The target is a DUF7455 domain-containing protein from Actinomycetes.

Target sequence: MENTTETTKLLVSDRCDVCGAQAYMRVQLAGGELLFCAHHGNANKAKLEPITLEWHDQSSDLNQA

Starting antibody Fv, numbered sequentially along each chain: VH: EVQLVESGAEVKKPGSSVKVSCKASGGNFNDYMISWVRQAPGQGLEWMGRIWPLFRVARYAQKFQGRVTITADESTSTAYMELSSLRSEDTAVYYCARIDSETKSPAFDYWGQGTTVTVSS VL: QSALTQPASVSGSLGQSVTISCTGTSSDLGRYKYFSWYQQHPGKAPNLMIYDTNRASGVSNRFSGSKSGNTASLTISGLQAEDEADYYCSSLDGNDRIVFGGGTKLTVL

Backbone model:
Amino acid sequence: MENTTETTKLLVSDRCDVCGAQAYMRVQLAGGELLFCAHHGNANKAKLEPITLEWHDQSSDLNQA
Amino acid sequence: EVQLVESGAEVKKPGSSVKVSCKASGGNFNDYMISWVRQAPGQGLEWMGRIWPLFRVARYAQKFQGRVTITADESTSTAYMELSSLRSEDTAVYYCARIDSETKSPAFDYWGQGTTVTVSS
Amino acid sequence: QSALTQPASVSGSLGQSVTISCTGTSSDLGRYKYFSWYQQHPGKAPNLMIYDTNRASGVSNRFSGSKSGNTASLTISGLQAEDEADYYCSSLDGNDRIVFGGGTKLTVL
């Protein structure tokens, strides 16, 4: 981790690159980033995680009672 | 092994559009992230944008926002770059280049041969 | 977008060493560990030489890369005539984009 302070926090305006729903995951790949809703992030995690540089997951923030 | 082959040279008039193709062979196209980089005569390299073909998600350099469209066809392992509203300063060689996600570095390890686009009035 | 600054030209004699600098900002080279160097001979596509501190496949151990702060460096030892080319650095910028330096012409004397 070269940077400890990044604008990695996802806002309501951040949209899933697959479906356009609110994004809860930010996935940094070598060539750039992808934003996912919880569904598409979880669906692609096995495929992408081995090539992911950093995976930020905020989906628990809104699913807790 | 991995090879990127671009479409042939184009001569275009100002105000028109050009679409350059980049066909990938070798490796798994879904693991590629394809960028387009141009080079005007006697000038340096200029990144235009990239696409993740698997998700069809593209990002563009601010300079080209609104004029460039980058797409991909996974069934033919081909990426495309279309530049609209051409002007003489768009005369350049247009390269496609891939980022190998296995190295986990934003580095271009394979390049197409380049497509010369000439915009003449 | 940030520009990466390279000297326009560098020269060195056969058998000697040269270092080409690439200076960015705290938003690109200073923010990310990533950098890369490309060699381009006239009329040819660029060729990856260095990514981060690694040599690309098939690249001679005469080429090495390093980074300190906002500056990445390419060092070429034991200069040979074929090393005469243009060299470009590259980095990820803070806006999920990629930037190149302006290029350095290396002349081998």

All structures and effects described here come from comparing computed models, not from measurements.

## Design 1: light-chain L92Y

Light-chain Leu92, in CDR-L3, only grazes target Gln28. With L92Y, predicted binding is about the same as for the starting design, which remains the parent. The tyrosine lies against target Ala30 and Gly31, and the antibody shifts. Light-chain Arg31 gains a salt bridge to target Glu54, but heavy-chain Lys104 loses its hydrogen bond to the backbone of target Pro50. Such gains and losses may cancel.

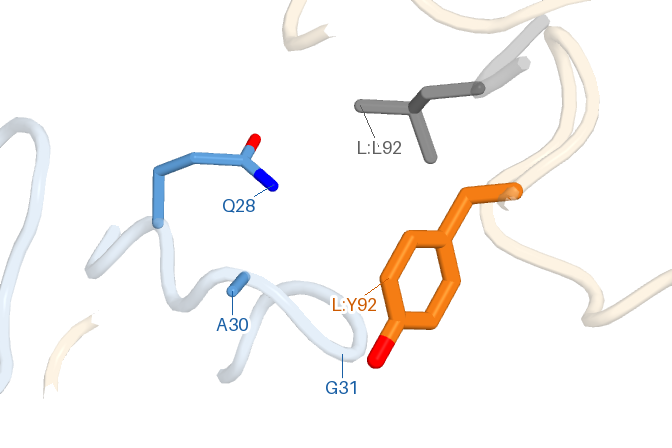
Light-chain L92Y near target Gln28, Ala30 and Gly31, with the old side chain gray, the new one orange and target residues blue. In every panel, a dashed line is a polar contact in that particular model; a bond that most other predictions lack is treated as absent in the text.

## Design 2: heavy-chain R50Y

In CDR-H2, heavy-chain Arg50 rests on target Gly31 and Gly32 and hydrogen-bonds to the Gly31 backbone. The substitution R50Y is predicted to destabilize the complex. The model is too uncertain to show new contacts, but a rigid ring may be a poor replacement for a flexible, charged donor beside this loop.

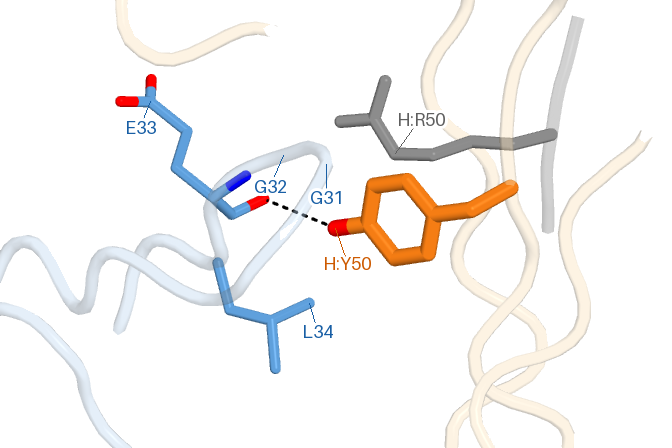
Heavy-chain R50Y with target Gly31, Gly32, Glu33 and Leu34.

## Design 3: heavy-chain V57H and R59Q

Also in CDR-H2, heavy-chain Val57 touches target Asp17 and Leu34, while heavy-chain Arg59 forms a salt bridge with that aspartate. The design carrying V57H and R59Q is expected to be a weaker binder. It cannot be placed reliably on the target. Loss of the charge pair is a plausible cause, but its effect cannot be separated from that of the histidine.

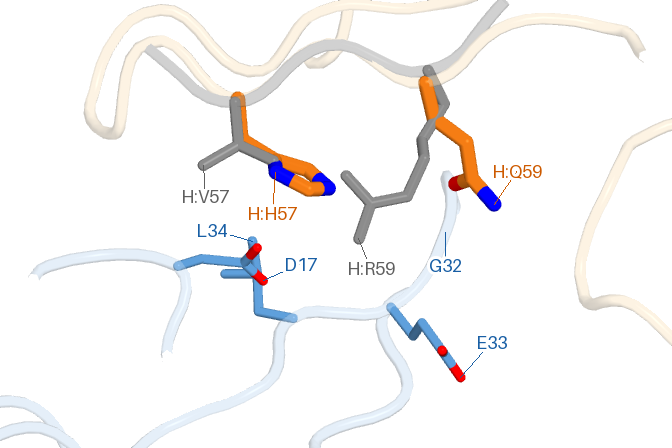
Heavy-chain V57H and R59Q near target Asp17, Glu33 and Leu34.

## Design 4: heavy-chain R50K

R50K puts lysine in place of the heavy-chain arginine that contacts target Gly31 and Gly32. The predicted stability of the complex is essentially unchanged, and the parent is kept. Lysine preserves both the contact with Gly31 and the hydrogen bond to its backbone. Set beside the tyrosine result, this suggests that a long, positively charged donor suits the position.

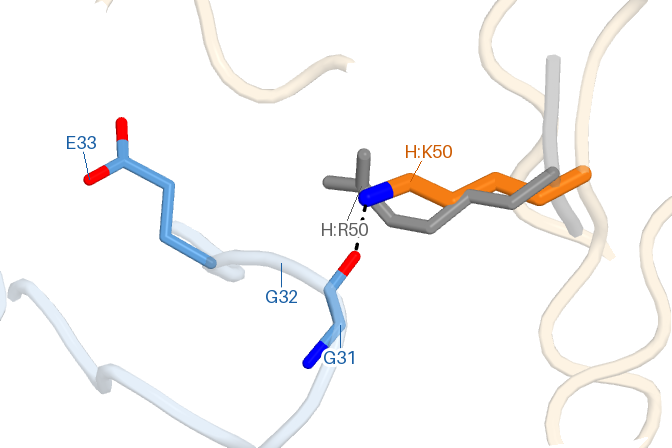
Heavy-chain R50K beside target Gly31, Gly32 and Glu33.

## Design 5: heavy-chain S101L

Heavy-chain Ser101, in CDR-H3, scarcely reaches target Ile51. S101L is predicted to stabilize the complex, and this design becomes the parent. Leucine packs against target Leu29, Ala30 and Ile51, although heavy-chain Arg50 no longer rests on target Gly31. The gain probably comes from covering a hydrophobic patch that serine is too short and too polar to use.

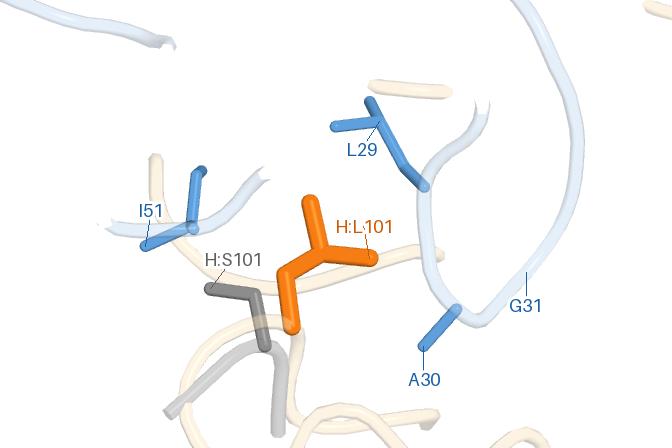
Heavy-chain S101L with target Leu29, Ala30 and Ile51.

## Design 6: heavy-chain M33A

Heavy-chain Met33, in CDR-H1, lies against target Gly31. Shortening it with M33A gives what is expected to be a weaker binder. Alanine hardly meets the glycine, and renewed packing there by heavy-chain Arg50 does not compensate. Because glycine has no side chain to offer, the antibody probably has to supply the reach.

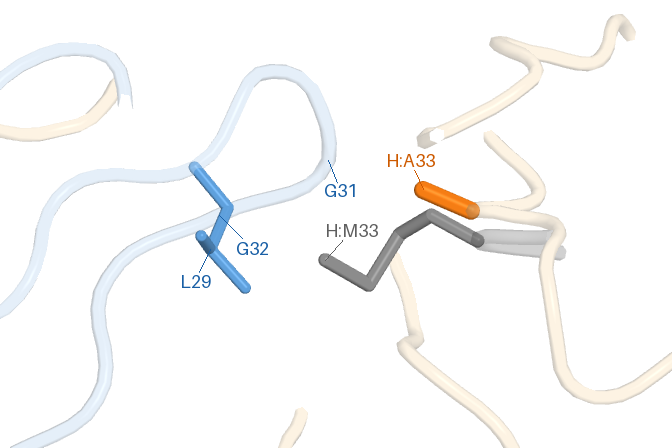
Heavy-chain M33A near target Leu29, Gly31 and Gly32.

## Design 7: heavy-chain W52F

In the parent, heavy-chain Trp52 of CDR-H2 contacts target Leu29, Leu34, Leu48 and Ile51. The W52F design is expected to be a stronger binder, and the substitution is carried forward with S101L. Phenylalanine keeps target Leu29 and Leu34 and adds Gly32, giving up Leu48 and Ile51. Elsewhere, heavy-chain Glu102 meets target Ile51 and light-chain Lys33 meets target Glu2, while heavy-chain Arg50 loses its hydrogen bond to target Gly31. The smaller ring may let neighboring loops settle more favorably.

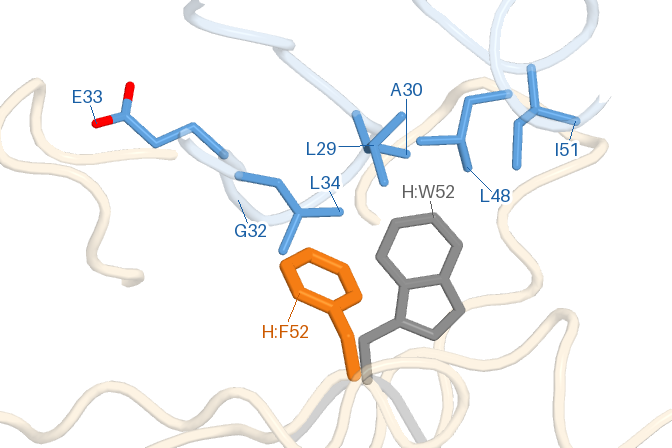
Heavy-chain W52F among target Leu29, Gly32, Leu34, Leu48 and Ile51.

## Design 8: light-chain R31N

Light-chain Arg31, in CDR-L1, brushes Asn3, Thr5 and Glu6 near the target's N-terminus. R31N is predicted neither to stabilize nor to destabilize the complex, and is not retained. Asparagine makes only glancing contact with target Thr4, and heavy-chain Pro106 settles against target Ala30. Both side chains at position 31 seem too loosely engaged here to matter much.

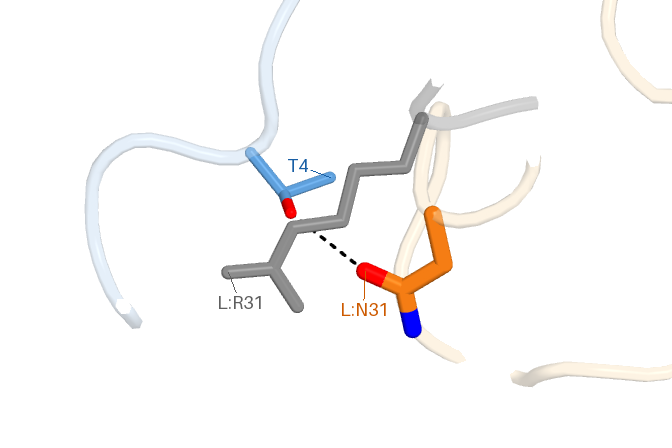
Light-chain R31N near target Thr4, with the parent superimposed on the new pose.

## Design 9: heavy-chain K104D

Heavy-chain Lys104, in CDR-H3, hydrogen-bonds to the backbone of target Pro50 and lies along Ile51 and Leu53. K104D is predicted to destabilize the complex severely. Aspartate only skims target Ala30 and Leu53, and heavy-chain Glu102 also loses target Ile51. Lysine probably fits because its methylene groups cover nonpolar surface while its amine can reach a backbone carbonyl. A short carboxylate side chain serves neither purpose.

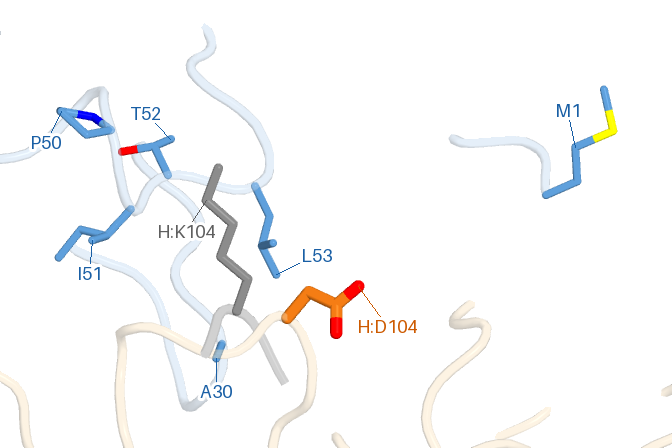
Heavy-chain K104D with target Ala30, Pro50, Ile51 and Leu53.

## Design 10: heavy-chain R50G and F55L

In the current parent, heavy-chain Arg50 hydrogen-bonds to the backbone of target Glu33. Heavy-chain Phe55, also in CDR-H2, sits among target Val18, Leu34, Phe36, Asn44 and Leu48. A much weaker binder is expected when R50G and F55L are combined. Glycine makes no lasting contact, leucine retains only target Phe36 and Leu48, and light-chain Asp96 loses its hydrogen bond to the target Glu33 backbone. An underfilled hydrophobic site, the missing arginine or both could be responsible.

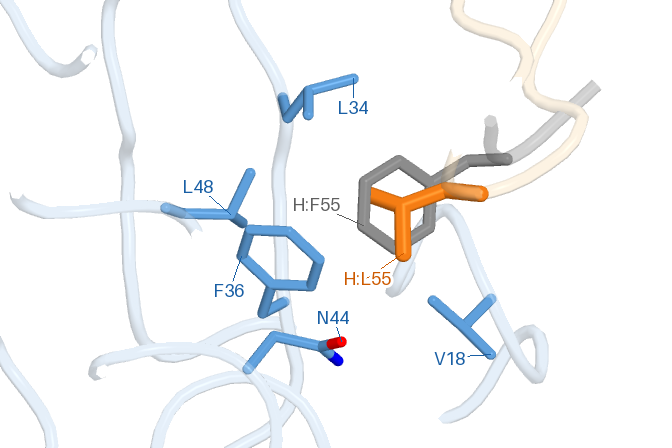
Heavy-chain F55L among target Val18, Leu34, Phe36, Asn44 and Leu48.

## Design 11: heavy-chain I99W

At the start of CDR-H3, heavy-chain Ile99 lightly touches target Ala30 and Gly31. I99W is predicted to destabilize the complex greatly. Tryptophan does pack against Ala30, but heavy-chain Phe52, Glu102 and Lys104 lose their contacts with target Gly32, Ile51 and Leu53, respectively. The bulky indole appears to gain its own contact by displacing its neighbors.

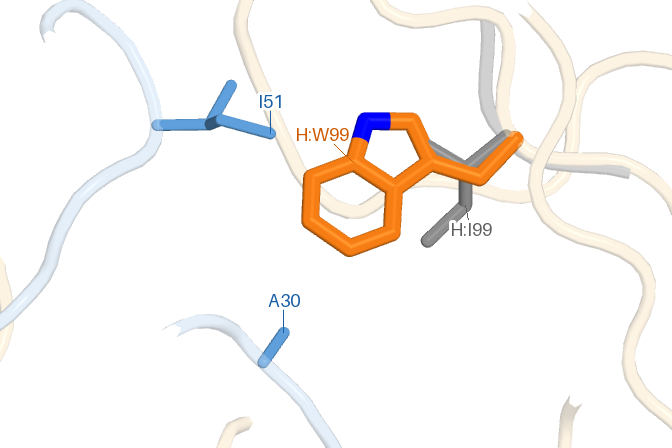
Heavy-chain I99W near target Ala30 and Ile51, with the parent superimposed on the new pose.

## Design 12: heavy-chain F52Y and V57K

Heavy-chain Phe52 contacts target Leu29, Gly32 and Leu34, and heavy-chain Val57 contacts target Asp17 and Leu34. With F52Y and V57K, the design is expected to bind about as well as the parent, which stays. Tyrosine keeps the leucines but not Gly32. Lysine preserves valine's contacts and adds a salt bridge to target Asp17 and a hydrogen bond to the target Glu33 backbone. The cost of removing water from polar groups may offset these bonds, or the substitutions may have opposing effects.

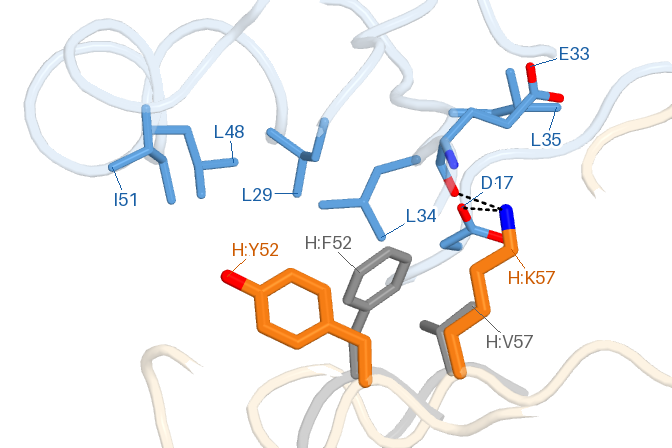
Heavy-chain F52Y and V57K with target Asp17, Leu29, Glu33 and Leu34.

## Design 13: heavy-chain R50E and T103M

R50E reverses the charge of heavy-chain Arg50, which bonds to the target Glu33 backbone, and T103M replaces heavy-chain Thr103, a CDR-H3 residue with no persistent target contact. This design is expected to be a far weaker binder. Glutamate only grazes target Gly31 and Gly32, methionine remains unengaged, and light-chain Asp96 loses its bond to target Glu33. Repulsion near that acidic residue is a likely cause, consistent with the other position 50 variants, although T103M cannot be excluded.

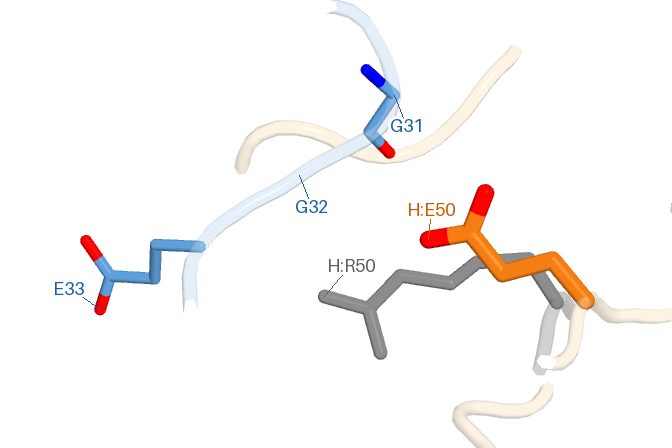
Heavy-chain R50E beside target Gly31, Gly32 and Glu33.

## Design 14: heavy-chain L101P and light-chain Y34F

Heavy-chain Leu101 covers target Leu29, Ala30 and Ile51, while light-chain Tyr34, in CDR-L1, touches target Met1 and Leu53. Together, L101P and Y34F are predicted to destabilize the complex. Proline keeps only Ile51, and phenylalanine meets target Ala30 and Leu53. Reduced coverage of the hydrophobic patch would agree with design 5, but proline's backbone constraint or the lost tyrosine hydroxyl may also contribute.

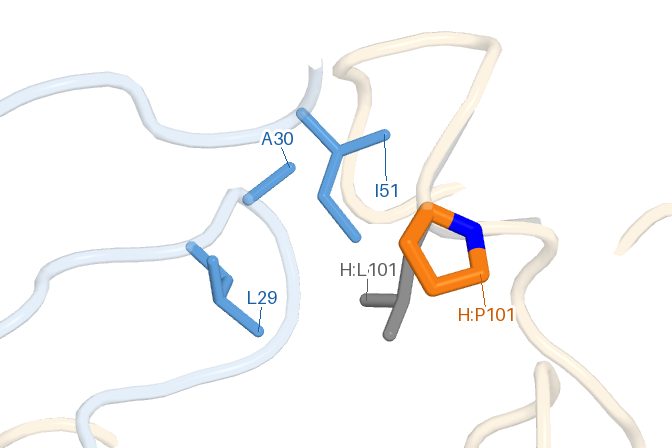
Heavy-chain L101P with target Leu29, Ala30 and Ile51.

## Design 15: heavy-chain E102Y and light-chain Y32H

Heavy-chain Glu102, in CDR-H3, leans on target Ile51, and light-chain Tyr32, in CDR-L1, just reaches target Thr5. Combining E102Y with Y32H leaves predicted binding about level, so neither is adopted. The new tyrosine spans target Pro50 and Ile51, whereas the histidine finds no stable partner. Heavy-chain Lys104 loses its hydrogen bond to target Pro50, which may cancel any benefit of the added packing.

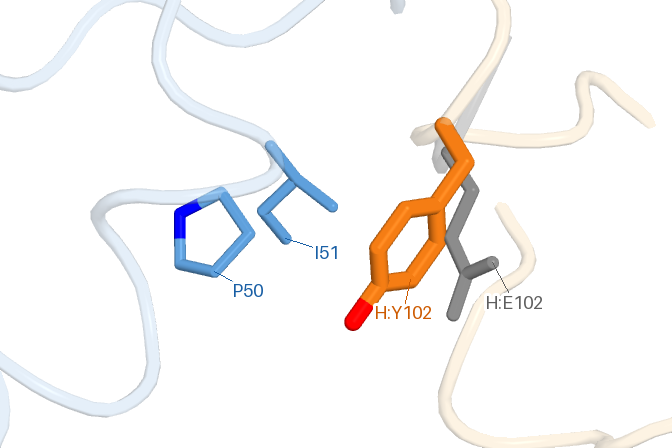
Heavy-chain E102Y beside target Pro50 and Ile51.

## Design 16: heavy-chain P106F and light-chain K33H

Heavy-chain Pro106, in CDR-H3, has marginal contact with target Ala30. Light-chain Lys33, in CDR-L1, lies against target Met1, Glu2 and Asn3, forming a salt bridge with Glu2. The pair P106F and K33H is predicted to stabilize the complex, and both are kept. Yet phenylalanine still only brushes target Ala30, and histidine hardly reaches target Asn3. The contacts do not explain the gain, and neither substitution can be credited alone.

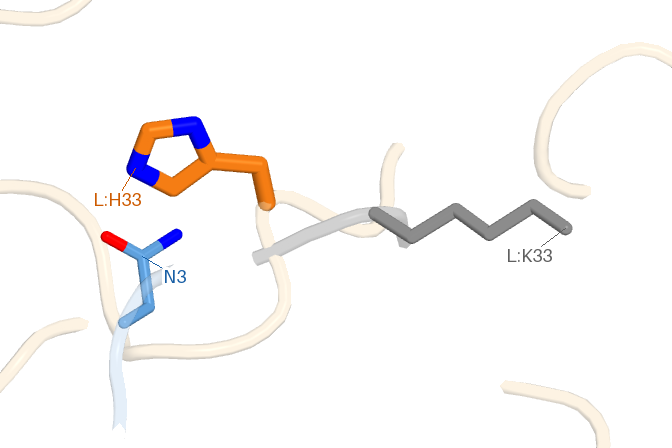
Light-chain K33H near target Asn3, with the parent superimposed on the new pose.

## What the predictions favor

Design 16 is the best overall, carrying heavy-chain W52F, S101L and P106F with light-chain K33H. It is expected to be a much stronger binder than the starting antibody, though its interface is modelled with only moderate confidence.

Final sequence: VH: EVQLVESGAEVKKPGSSVKVSCKASGGNFNDYMISWVRQAPGQGLEWMGRIFPLFRVARYAQKFQGRVTITADESTSTAYMELSSLRSEDTAVYYCARIDLETKSFAFDYWGQGTTVTVSS VL: QSALTQPASVSGSLGQSVTISCTGTSSDLGRYHYFSWYQQHPGKAPNLMIYDTNRASGVSNRFSGSKSGNTASLTISGLQAEDEADYYCSSLDGNDRIVFGGGTKLTVL

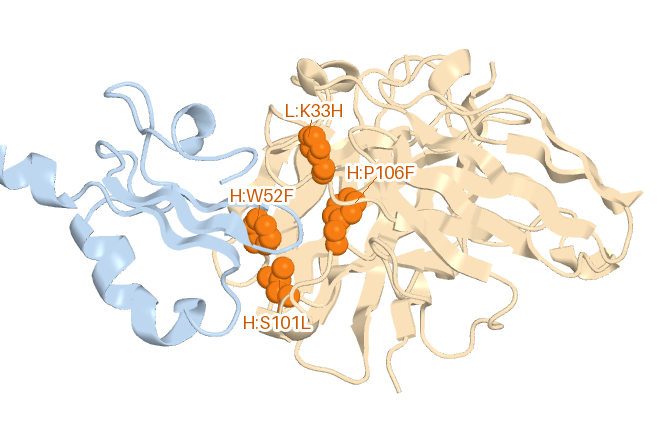
The whole final complex, with the target pale blue, the antibody pale orange and side chains that differ from the start as orange spheres.

The predictions favor a largely hydrophobic interface carried by the heavy chain. Heavy-chain Leu101 covers target Leu29 and Ile51. Phenylalanine is preferred to tryptophan at heavy-chain position 52, against target Leu29 and Leu34, and heavy-chain Phe55 fills the site around target Phe36 and Leu48. Heavy-chain Met33 provides the length to reach target Gly31. The light chain adds contacts from Leu92 and Asp96 along target Gly31 to Glu33.

Long, positively charged side chains are favored at heavy-chain positions 104 and 50. Lysine at 104 combines nonpolar packing with a hydrogen bond to the target backbone. Arginine and lysine fare alike at 50, although that position is not among the final model's main contacts.

The results argue against alanine at heavy-chain position 33, tyrosine at 50, tryptophan at 99 and aspartate at 104. Paired substitutions also caution, less conclusively, against glycine or glutamate at heavy-chain position 50, leucine at 55, proline at 101, and histidine at 57 with glutamine at 59. New contacts alone do not ensure a predicted gain, especially when they come at the expense of existing ones.